# Fitting a minibinder to a DUF507 domain-containing protein

How can one small protein cover exposed hydrocarbon, accommodate the charges around it, and satisfy the backbone of a strand? That was the problem posed by this site on a DUF507 domain-containing protein, where leucine-rich helices, dotted with lysine and glutamate, lay beside a short strand.

The target sequence was: MGLSRGKINHLSQLIVDGLENVPGVMFYEDDNDIRLEVVRALNEALKVEDEIDAFVRKKLNSYAKPLPEGSREWDVLYDKFYDEEVDKRLV

The starting binder, 68 residues long, was: SEEEAALEAVLGEILRNIYARAEADGGVGPEIVELLRSLVEGHAAGSDTPLLKLLRPVLKKIMKVVPP

The predicted pose of the binder on its target:
């Protein structure tokens, strides 16, 4: 799941706008500081997702009897290993 | 703690509001809409994506839940 820089900026603005419209919530920081923090989190998350995807694919391809990518069995293992890797790297 | 549960409930509401705004905004591409939907669904299922895991502490740091 990769996003261009323009789409990351657009998403960050949508998040800021959505935060401001939630009843019962107030914010410690102004909109620009919030948006910058969101941009930083988005960039890091997308980088981590790419790293995990590459790691899982490398792991699946390294088996002595690798499954064809796109097979049902491949998809099941990919999802399992992806979720396990997320849990290992992000608590 | 009850405070943490309240913050998680607010986080879920925030994600749903952002998703609803993105669906209504004709200028938002399907990639962003799908990403936001996955955040809403992952949060509801208790299955955090890397994005949600990184966003949660940021959002909790910058927001304050106002008592009713």
């Amino acid at each position: 799941m990769g996003l261009s820089r323009g789409k990351i900026n657009h998403l960050s603005q949508l998040i800021v706008d959505g935060l401001e419209n939630v009843p019962g919530v107030m914010f410690y920081e102004d909109d620009n500081d919030i948006r910058l923090e969101v941009v930083r989190a988005l960039n890091e998350a997308l980088k981590v997702e790419d790293e995990i995807d590459a790691f899982v694919r490398k792991k699946l391809n390294s088996y002595a009897k690798p499954l064809p990518e796109g097979s049902r069995e491949w998809d099941v293992l990919y999802d399992k290993f992806y979720d396990e890797e997320v849990d290992k790297r992000l608590v | 703690s009850e405070e943490e549960a309240a913050l998680e409930a607010v986080l879920g509401e925030i994600l749903r509001n952002i998703y609803a705004r993105a669906e209504a905004d004709g200028g938002v591409g399907p990639e962003i809409v799908e990403l936001l939907r996955s955040l809403v669904e992952g949060h509801a299922a208790g299955s955090d994506t890397p994005l949600l895991k990184l966003l949660r502490p940021v959002l909790k740091k910058i927001m304050k839940v106002v008592p009713p």

All structures were computed rather than measured, as was every verdict on whether binding rose, fell or held. Each step put mutations into the working design, meaning the best binder up to that point.

## 1. L35V and K53E

The binder's Leu35, in helix 2, touched target Met1 and Leu11. Its Lys53, in helix 3, met target Val86 and Leu90 and hydrogen-bonded to the latter's backbone. With both replaced, predicted binding was essentially unchanged, and the start remained the working design.

Val35 met target Leu3 instead, while Glu53 only grazed the target's C-terminus, suggesting that the original contacts were dispensable.

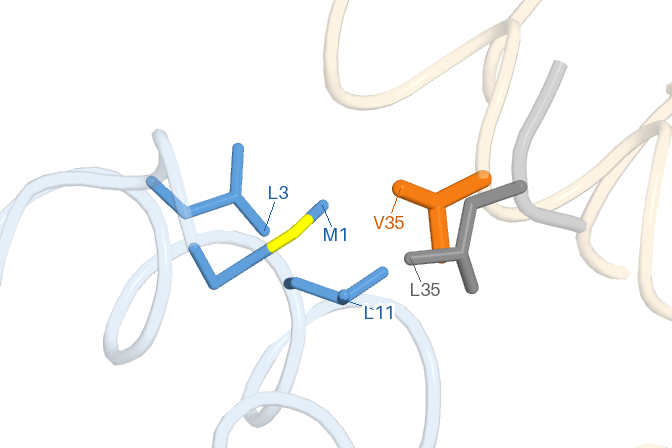
L35V is shown with the old side chain gray, the new one orange, and target Met1, Leu3 and Leu11 blue. Only one of the repeated predictions is pictured each time, with dashes for its possible hydrogen bonds; some don't hold up in repeat predictions, and the text doesn't count them.

## 2. I14A and L51I

In binder helix 1, Ile14 lay against target Leu19 and Val22; in helix 3, Leu51 met target Leu42 and Ala45. Predicted binding was greatly improved, and this variant became the working design.

Ala14 sat against target Gly18 and Leu19, and Ile51 against target Ala45 and Glu49. Binder Val10 and Glu13 also reached target Val22. The small alanine may have let helix 1 settle closer, although the credit could not be divided between the mutations.

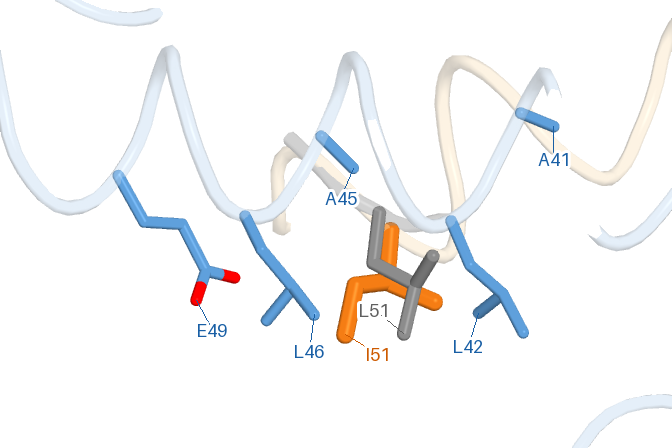
L51I is shown among target Leu42, Ala45 and Glu49.

## 3. I18A and S47E

Binder Ile18, in helix 1, covered target Leu14, Ile15 and Gly18, while the binder's loop residue Ser47 had no lasting partner. The model saw little difference in binding, so neither mutation was kept.

Ala18 still reached Leu14 and Ile15, and Glu47 stayed free. Binder Asn17 gained a hydrogen bond to the backbone of target Gly18, perhaps offset by packing lost elsewhere.

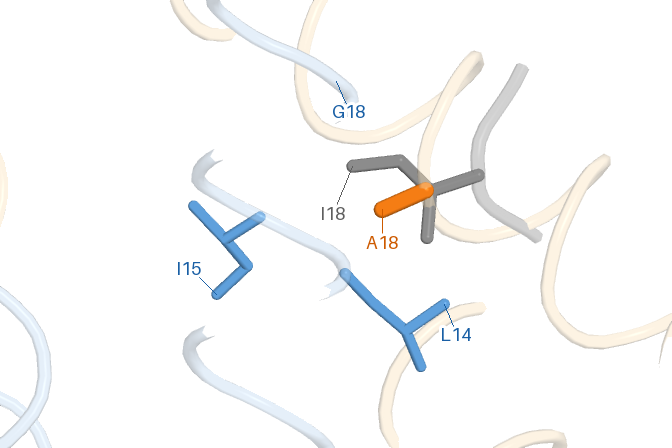
I18A is shown beside target Leu14, Ile15 and Gly18.

## 4. E13Y and I32V

Binder Glu13, in helix 1, touched target Val22, and Ile32, in helix 2, rested on target Lys7 and His10. Predicted binding stayed about level, and the working design stood.

Tyr13 kept the same partner, while Val32 held only Lys7. Apparently the ring added little and the lost methyl cost little, unless the effects cancelled.

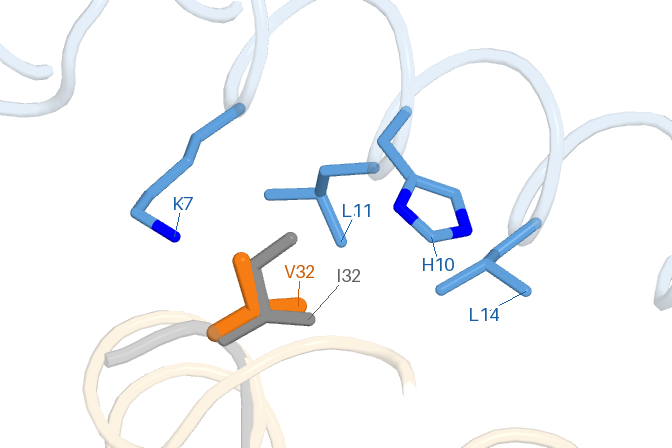
I32V is shown near target Lys7 and His10.

## 5. E31W and L54Y

Aromatics replaced binder Glu31, which touched target Leu3 from helix 2, and Leu54, which met target Glu44, Ala45 and Leu90 from helix 3. The variant was predicted to bind far more weakly and was dropped.

Tyr54 added target Ala41 and Val48 to its neighbors, and Trp31 took over target Lys7 from binder Ile32. The contacts alone did not explain the loss; either ring may have crowded the interface.

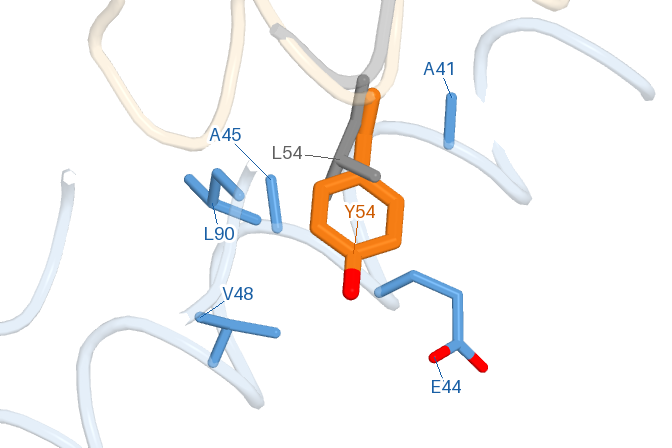
L54Y is shown with target Ala41, Glu44, Ala45, Val48 and Leu90.

## 6. G26P and M63F

Gly26, in a binder loop, made no persistent contact, whereas Met63, on the binder's strand, nestled among target Leu19, Val25 and Phe27. The pair was computed to be strongly unfavorable and was set aside.

Phe63 kept Val25 and Phe27 but lost Leu19, and Pro26 found no partner. A rigid ring may have fitted less well than flexible methionine, or proline may have strained the loop, where binder Val28 lost target His10.

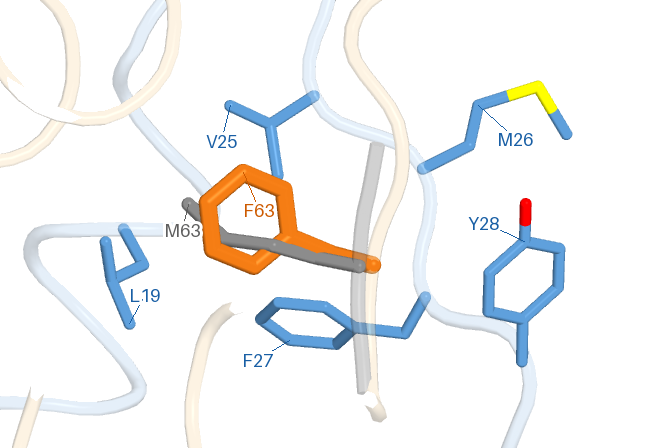
M63F is shown against target Leu19, Val25 and Phe27.

## 7. V28T and M63V

The binder's loop residue Val28 leaned on target His10, and Met63 again began among target Leu19, Val25 and Phe27. Predicted binding was reduced, so both original residues stayed.

Thr28 only brushed target His10 and Leu14, and Val63 reached Phe27 alone. Valine was plausibly too short to span the patch, though the polar threonine could also have contributed.

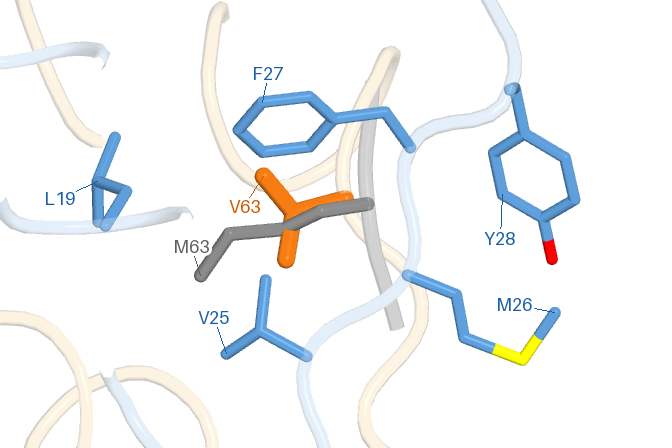
M63V is shown against target Leu19, Val25 and Phe27.

## 8. E31I and L36Y

Both mutations fell in binder helix 2, where Glu31 touched target Leu3 and Leu36 touched target Leu11. By the model, this variant was much less likely to bind, and it was discarded.

Ile31 scarcely reached Leu3. Tyr36 spread over target Leu11, Leu14 and Ile15 and hydrogen-bonded to the Leu11 backbone. Those gains may not have paid for wedging a bulky, polar-tipped ring among aliphatic groups; removing the glutamate may also have mattered.

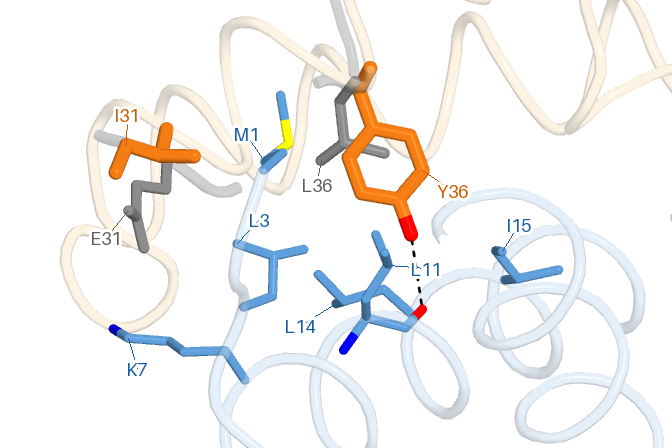
L36Y and E31I are shown with target Leu3, Lys7, Leu11, Leu14 and Ile15.

## 9. I18A and P68Q

Binder Ile18, over target Leu14, Ile15 and Gly18, was trimmed again, now alongside a change to the terminal Pro68, which had no regular partner. Predicted binding was improved, and both mutations entered the working design.

Ala18 touched Leu14, binder Asn17 again hydrogen-bonded to the Gly18 backbone, and Gln68 skimmed target Gly24. Since I18A had brought no net gain in step 3, the accompanying mutation seemed to matter, though the contacts did not clearly show why.

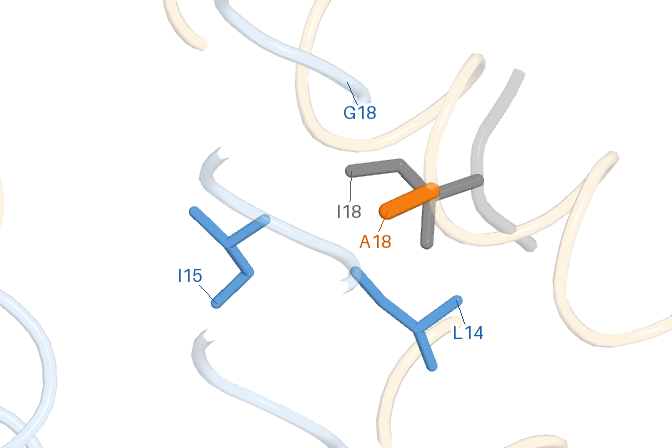
I18A is shown facing target Leu14, Ile15 and Gly18.

## 10. P50W and K64D

Pro50, in binder helix 3, met target Ala45, Glu49, Val86 and Leu90. On the binder's strand, Lys64 paired its backbone with target Met26 and lay along target Tyr28. Predicted binding fell sharply, and neither mutation survived.

Asp64 kept those contacts and added a hydrogen bond to Tyr28. Trp50 traded Val86 and Leu90 for target Val48, Ile52 and Arg89, while binder Lys53 and Leu54 also lost contacts nearby. The indole may have pried helix 3 from the target's C-terminal helix.

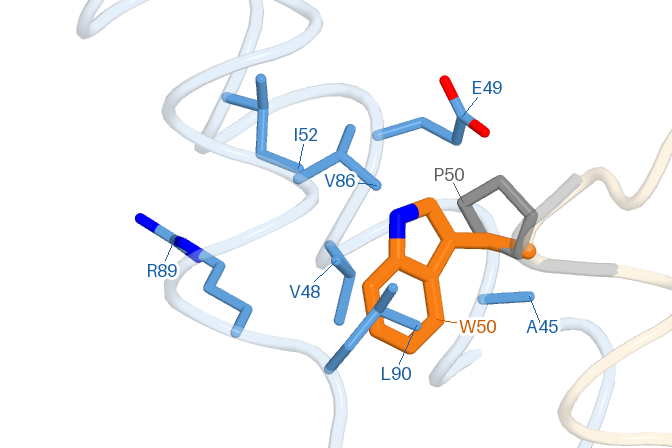
P50W is shown among target Ala45, Glu49, Ile52, Val86, Arg89 and Leu90.

## 11. E31D and M63W

By now binder Glu31 formed a salt bridge with target Lys7, and Met63 rested on target Val25 and Phe27. The model made this variant far less likely to bind, and it was rejected.

The binder could not be placed reliably, so no new contacts could be read. Tryptophan may have been too large for the strand patch, or aspartate too short for the salt bridge.

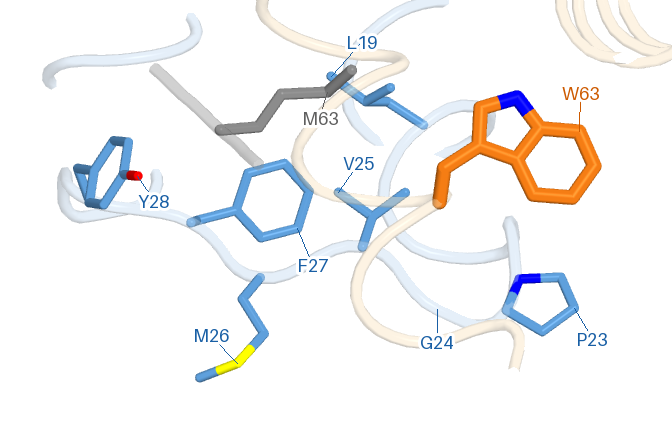
M63W is laid onto the earlier design's pose, near target Leu19, Val25 and Phe27.

## 12. A5E and V66I

Ala5, in binder helix 1, had no stable contact. Val66, in the binder's tail, touched target Met26 and shared a backbone hydrogen bond with target Gly24. Predicted binding was effectively unchanged, and the working design was retained.

Glu5 remained unengaged, and Ile66 reproduced valine's contacts, as might be expected where the backbone supplied the hydrogen bond.

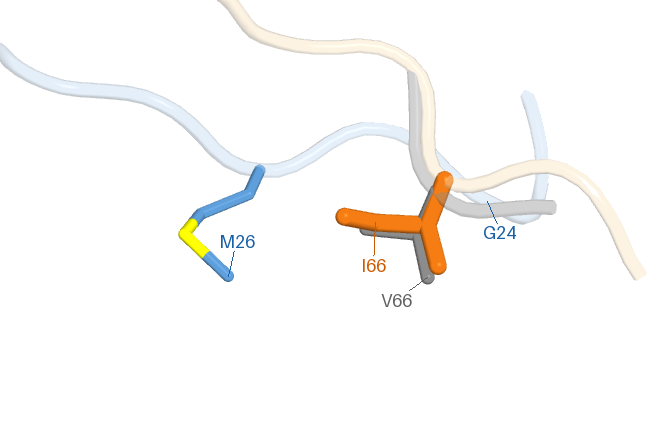
V66I is shown beside target Gly24 and Met26.

## 13. K53V and I62V

In binder helix 3, Lys53 still met target Val86 and Leu90, hydrogen bond included. Ile62 touched target Glu29 and Ile34 and paired its backbone with target Tyr28. The variant was predicted to bind more tightly and became the working design.

Val53 kept only its packing with Leu90, and Val62 retained Ile34 and the backbone bond. Elsewhere, binder Ala14, Ile32 and Ile51 gained target Gly18, Leu11 and Leu42, respectively. One or both smaller side chains may have helped the whole binder seat itself.

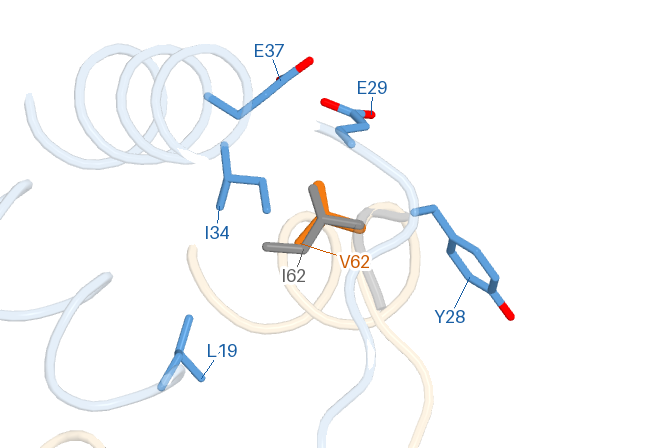
I62V is shown with target Tyr28, Glu29 and Ile34.

## 14. L7E and L59F

Binder Leu7, in helix 1, had no consistent target partner, while Leu59, in helix 3, touched target Leu19. Predicted binding was greatly reduced, and the pair was abandoned.

No trustworthy arrangement of the complex emerged. A charge at position 7 might have disturbed the binder's own fold, or the larger Phe59 might have fitted poorly.

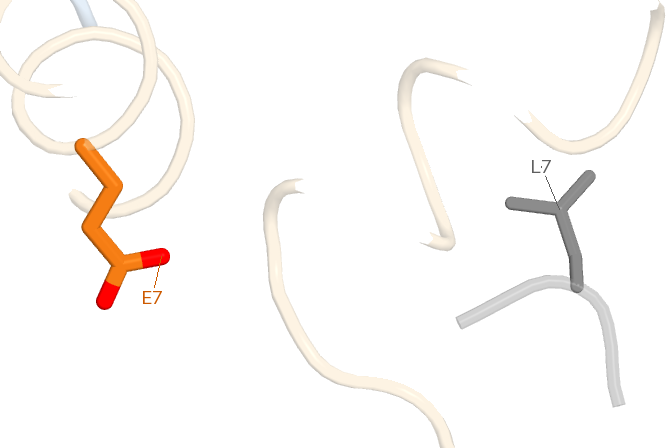
L7E is laid onto the earlier design's pose, with no target residue close enough to draw.

## 15. R21Q and G29D

Arg21, in binder helix 1, lay against target Leu14, and Gly29, in the following loop, had no enduring contact. The pair was computed to be roughly neutral and was not carried forward.

Gln21 preserved the Leu14 contact, and Asp29 formed a salt bridge with target Lys7. Such a bridge may have done little more than repay the cost of taking water from both charges.

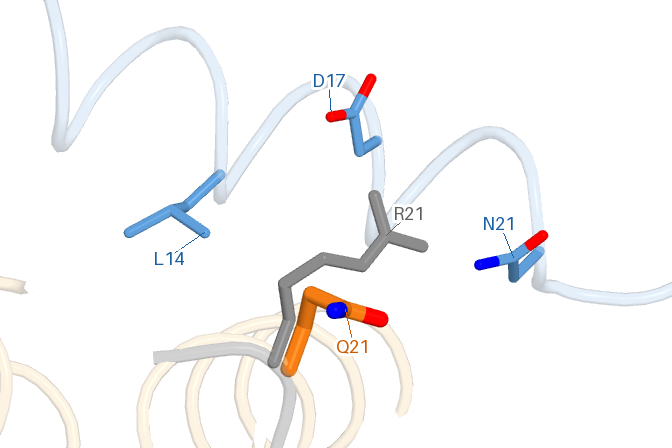
R21Q is shown near target Leu14, Asp17 and Asn21.

## 16. V28Q and K64D

Binder Val28 touched target His10, while Lys64 lay across target Met26 and Tyr28, its backbone bonded to Met26. Far weaker binding was predicted, and the working design stood.

The variant's placement was too uncertain to assign contacts. Both positions had figured in earlier losses, hinting that a polar residue at 28, an aspartate at 64, or both were unwelcome.

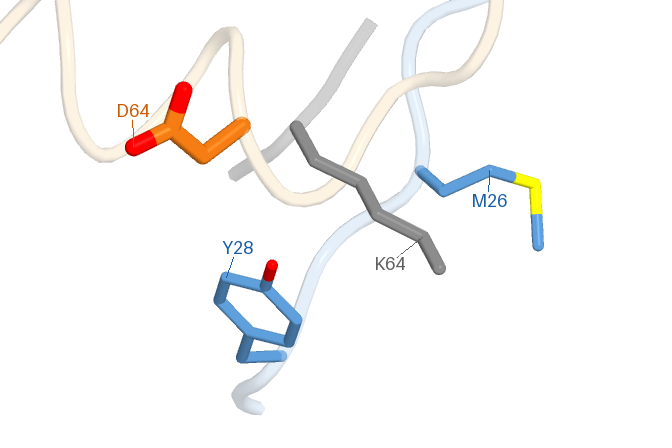
K64D is laid onto the earlier design's pose, beside target Met26 and Tyr28.

## 17. E13R and R21Y

Along binder helix 1, Glu13 touched target Val22 and Arg21 touched target Leu14. Predicted binding hardly moved, so neither mutation was adopted.

Arg13 kept Val22 despite the reversed charge. Tyr21 shifted to target Asp17 and Gly18 and hydrogen-bonded to target Asn21. Together with steps 4 and 15, this suggested two tolerant positions.

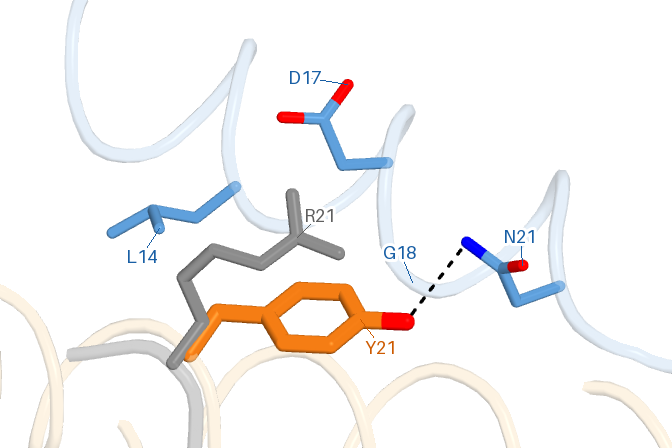
R21Y is shown with target Leu14, Asp17, Gly18 and Asn21.

## 18. P50S and L59F

In binder helix 3, Pro50 bridged target Ala45, Glu49, Val86 and Leu90, and Leu59 met target Leu19. The variant was less likely to bind, by the model, and was not kept.

Ser50 lost Val86 and Leu90, while Phe59 added target Ile15. Like tryptophan, serine may have weakened the hold on the target's C-terminal helix, though Phe59 remained a suspect too. The steeper fall in step 14 suggested that L7E had done harm of its own.

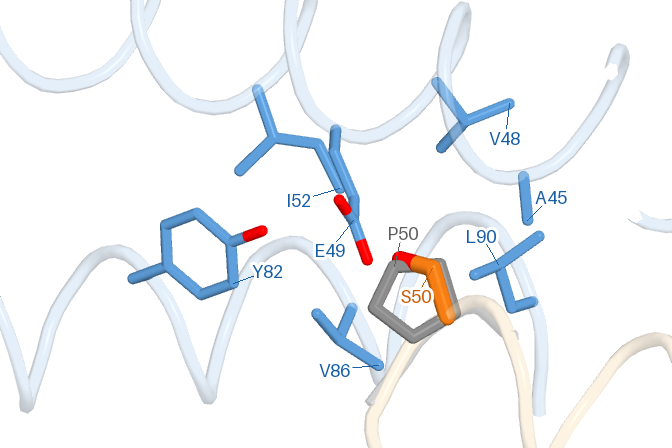
P50S is shown among target Ala45, Glu49, Val86 and Leu90.

## The resulting design and the target's preferences

The best design overall came from step 13 and carried I14A, I18A, L51I, K53V, I62V and P68Q. Its interface was modelled with confidence, and its predicted binding was greatly improved over the start.

Its sequence was: SEEEAALEAVLGEALRNAYARAEADGGVGPEIVELLRSLVEGHAAGSDTPILVLLRPVLKKVMKVVPQ

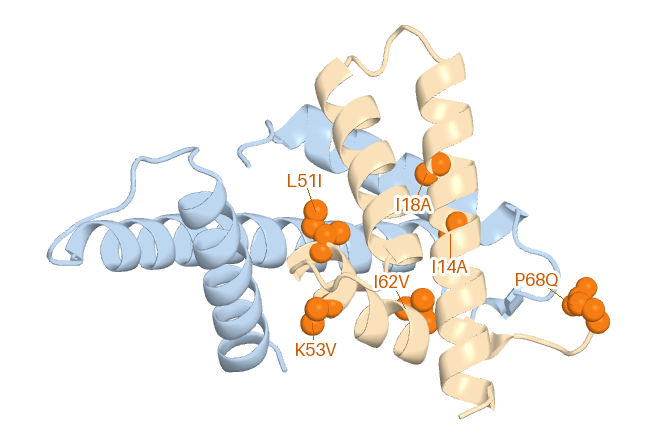
The final complex is shown with the target pale blue, the binder pale orange, and side chains that differ from the start as orange spheres.

Because mutations came in pairs, preferences at single positions remained inferences. The predictions favored compact side chains against the target's helices: alanine at binder positions 14 and 18, facing target Leu14, Gly18 and Leu19, and isoleucine at 51 with valine at 53 and 62. They also favored keeping binder Leu36 on target Leu11, Leu54 on target Glu44 and Ala45, Leu59 on target Leu19, and Pro50 between two target helices.

Along the target's strand, the favored design used the backbones of positions 62, 64 and 66 to hydrogen-bond with target Tyr28, Met26 and Gly24, while its flexible Met63 covered target Val25 and Phe27. It kept a nonpolar Val28 against target His10, and salt bridges joined binder Glu31 and Lys61 to target Lys7 and Glu37. Binder positions 13 and 21 accepted varied chemistry.

The predictions disfavored variants with aromatics at binder positions 31, 36, 50, 54, 59 or 63, serine at 50, valine at 63, proline at 26, polar residues at 28, or acids at 7 or 64. Overall, they favored a close fit of modest side chains around a paired backbone over added bulk, even when that bulk made new contacts.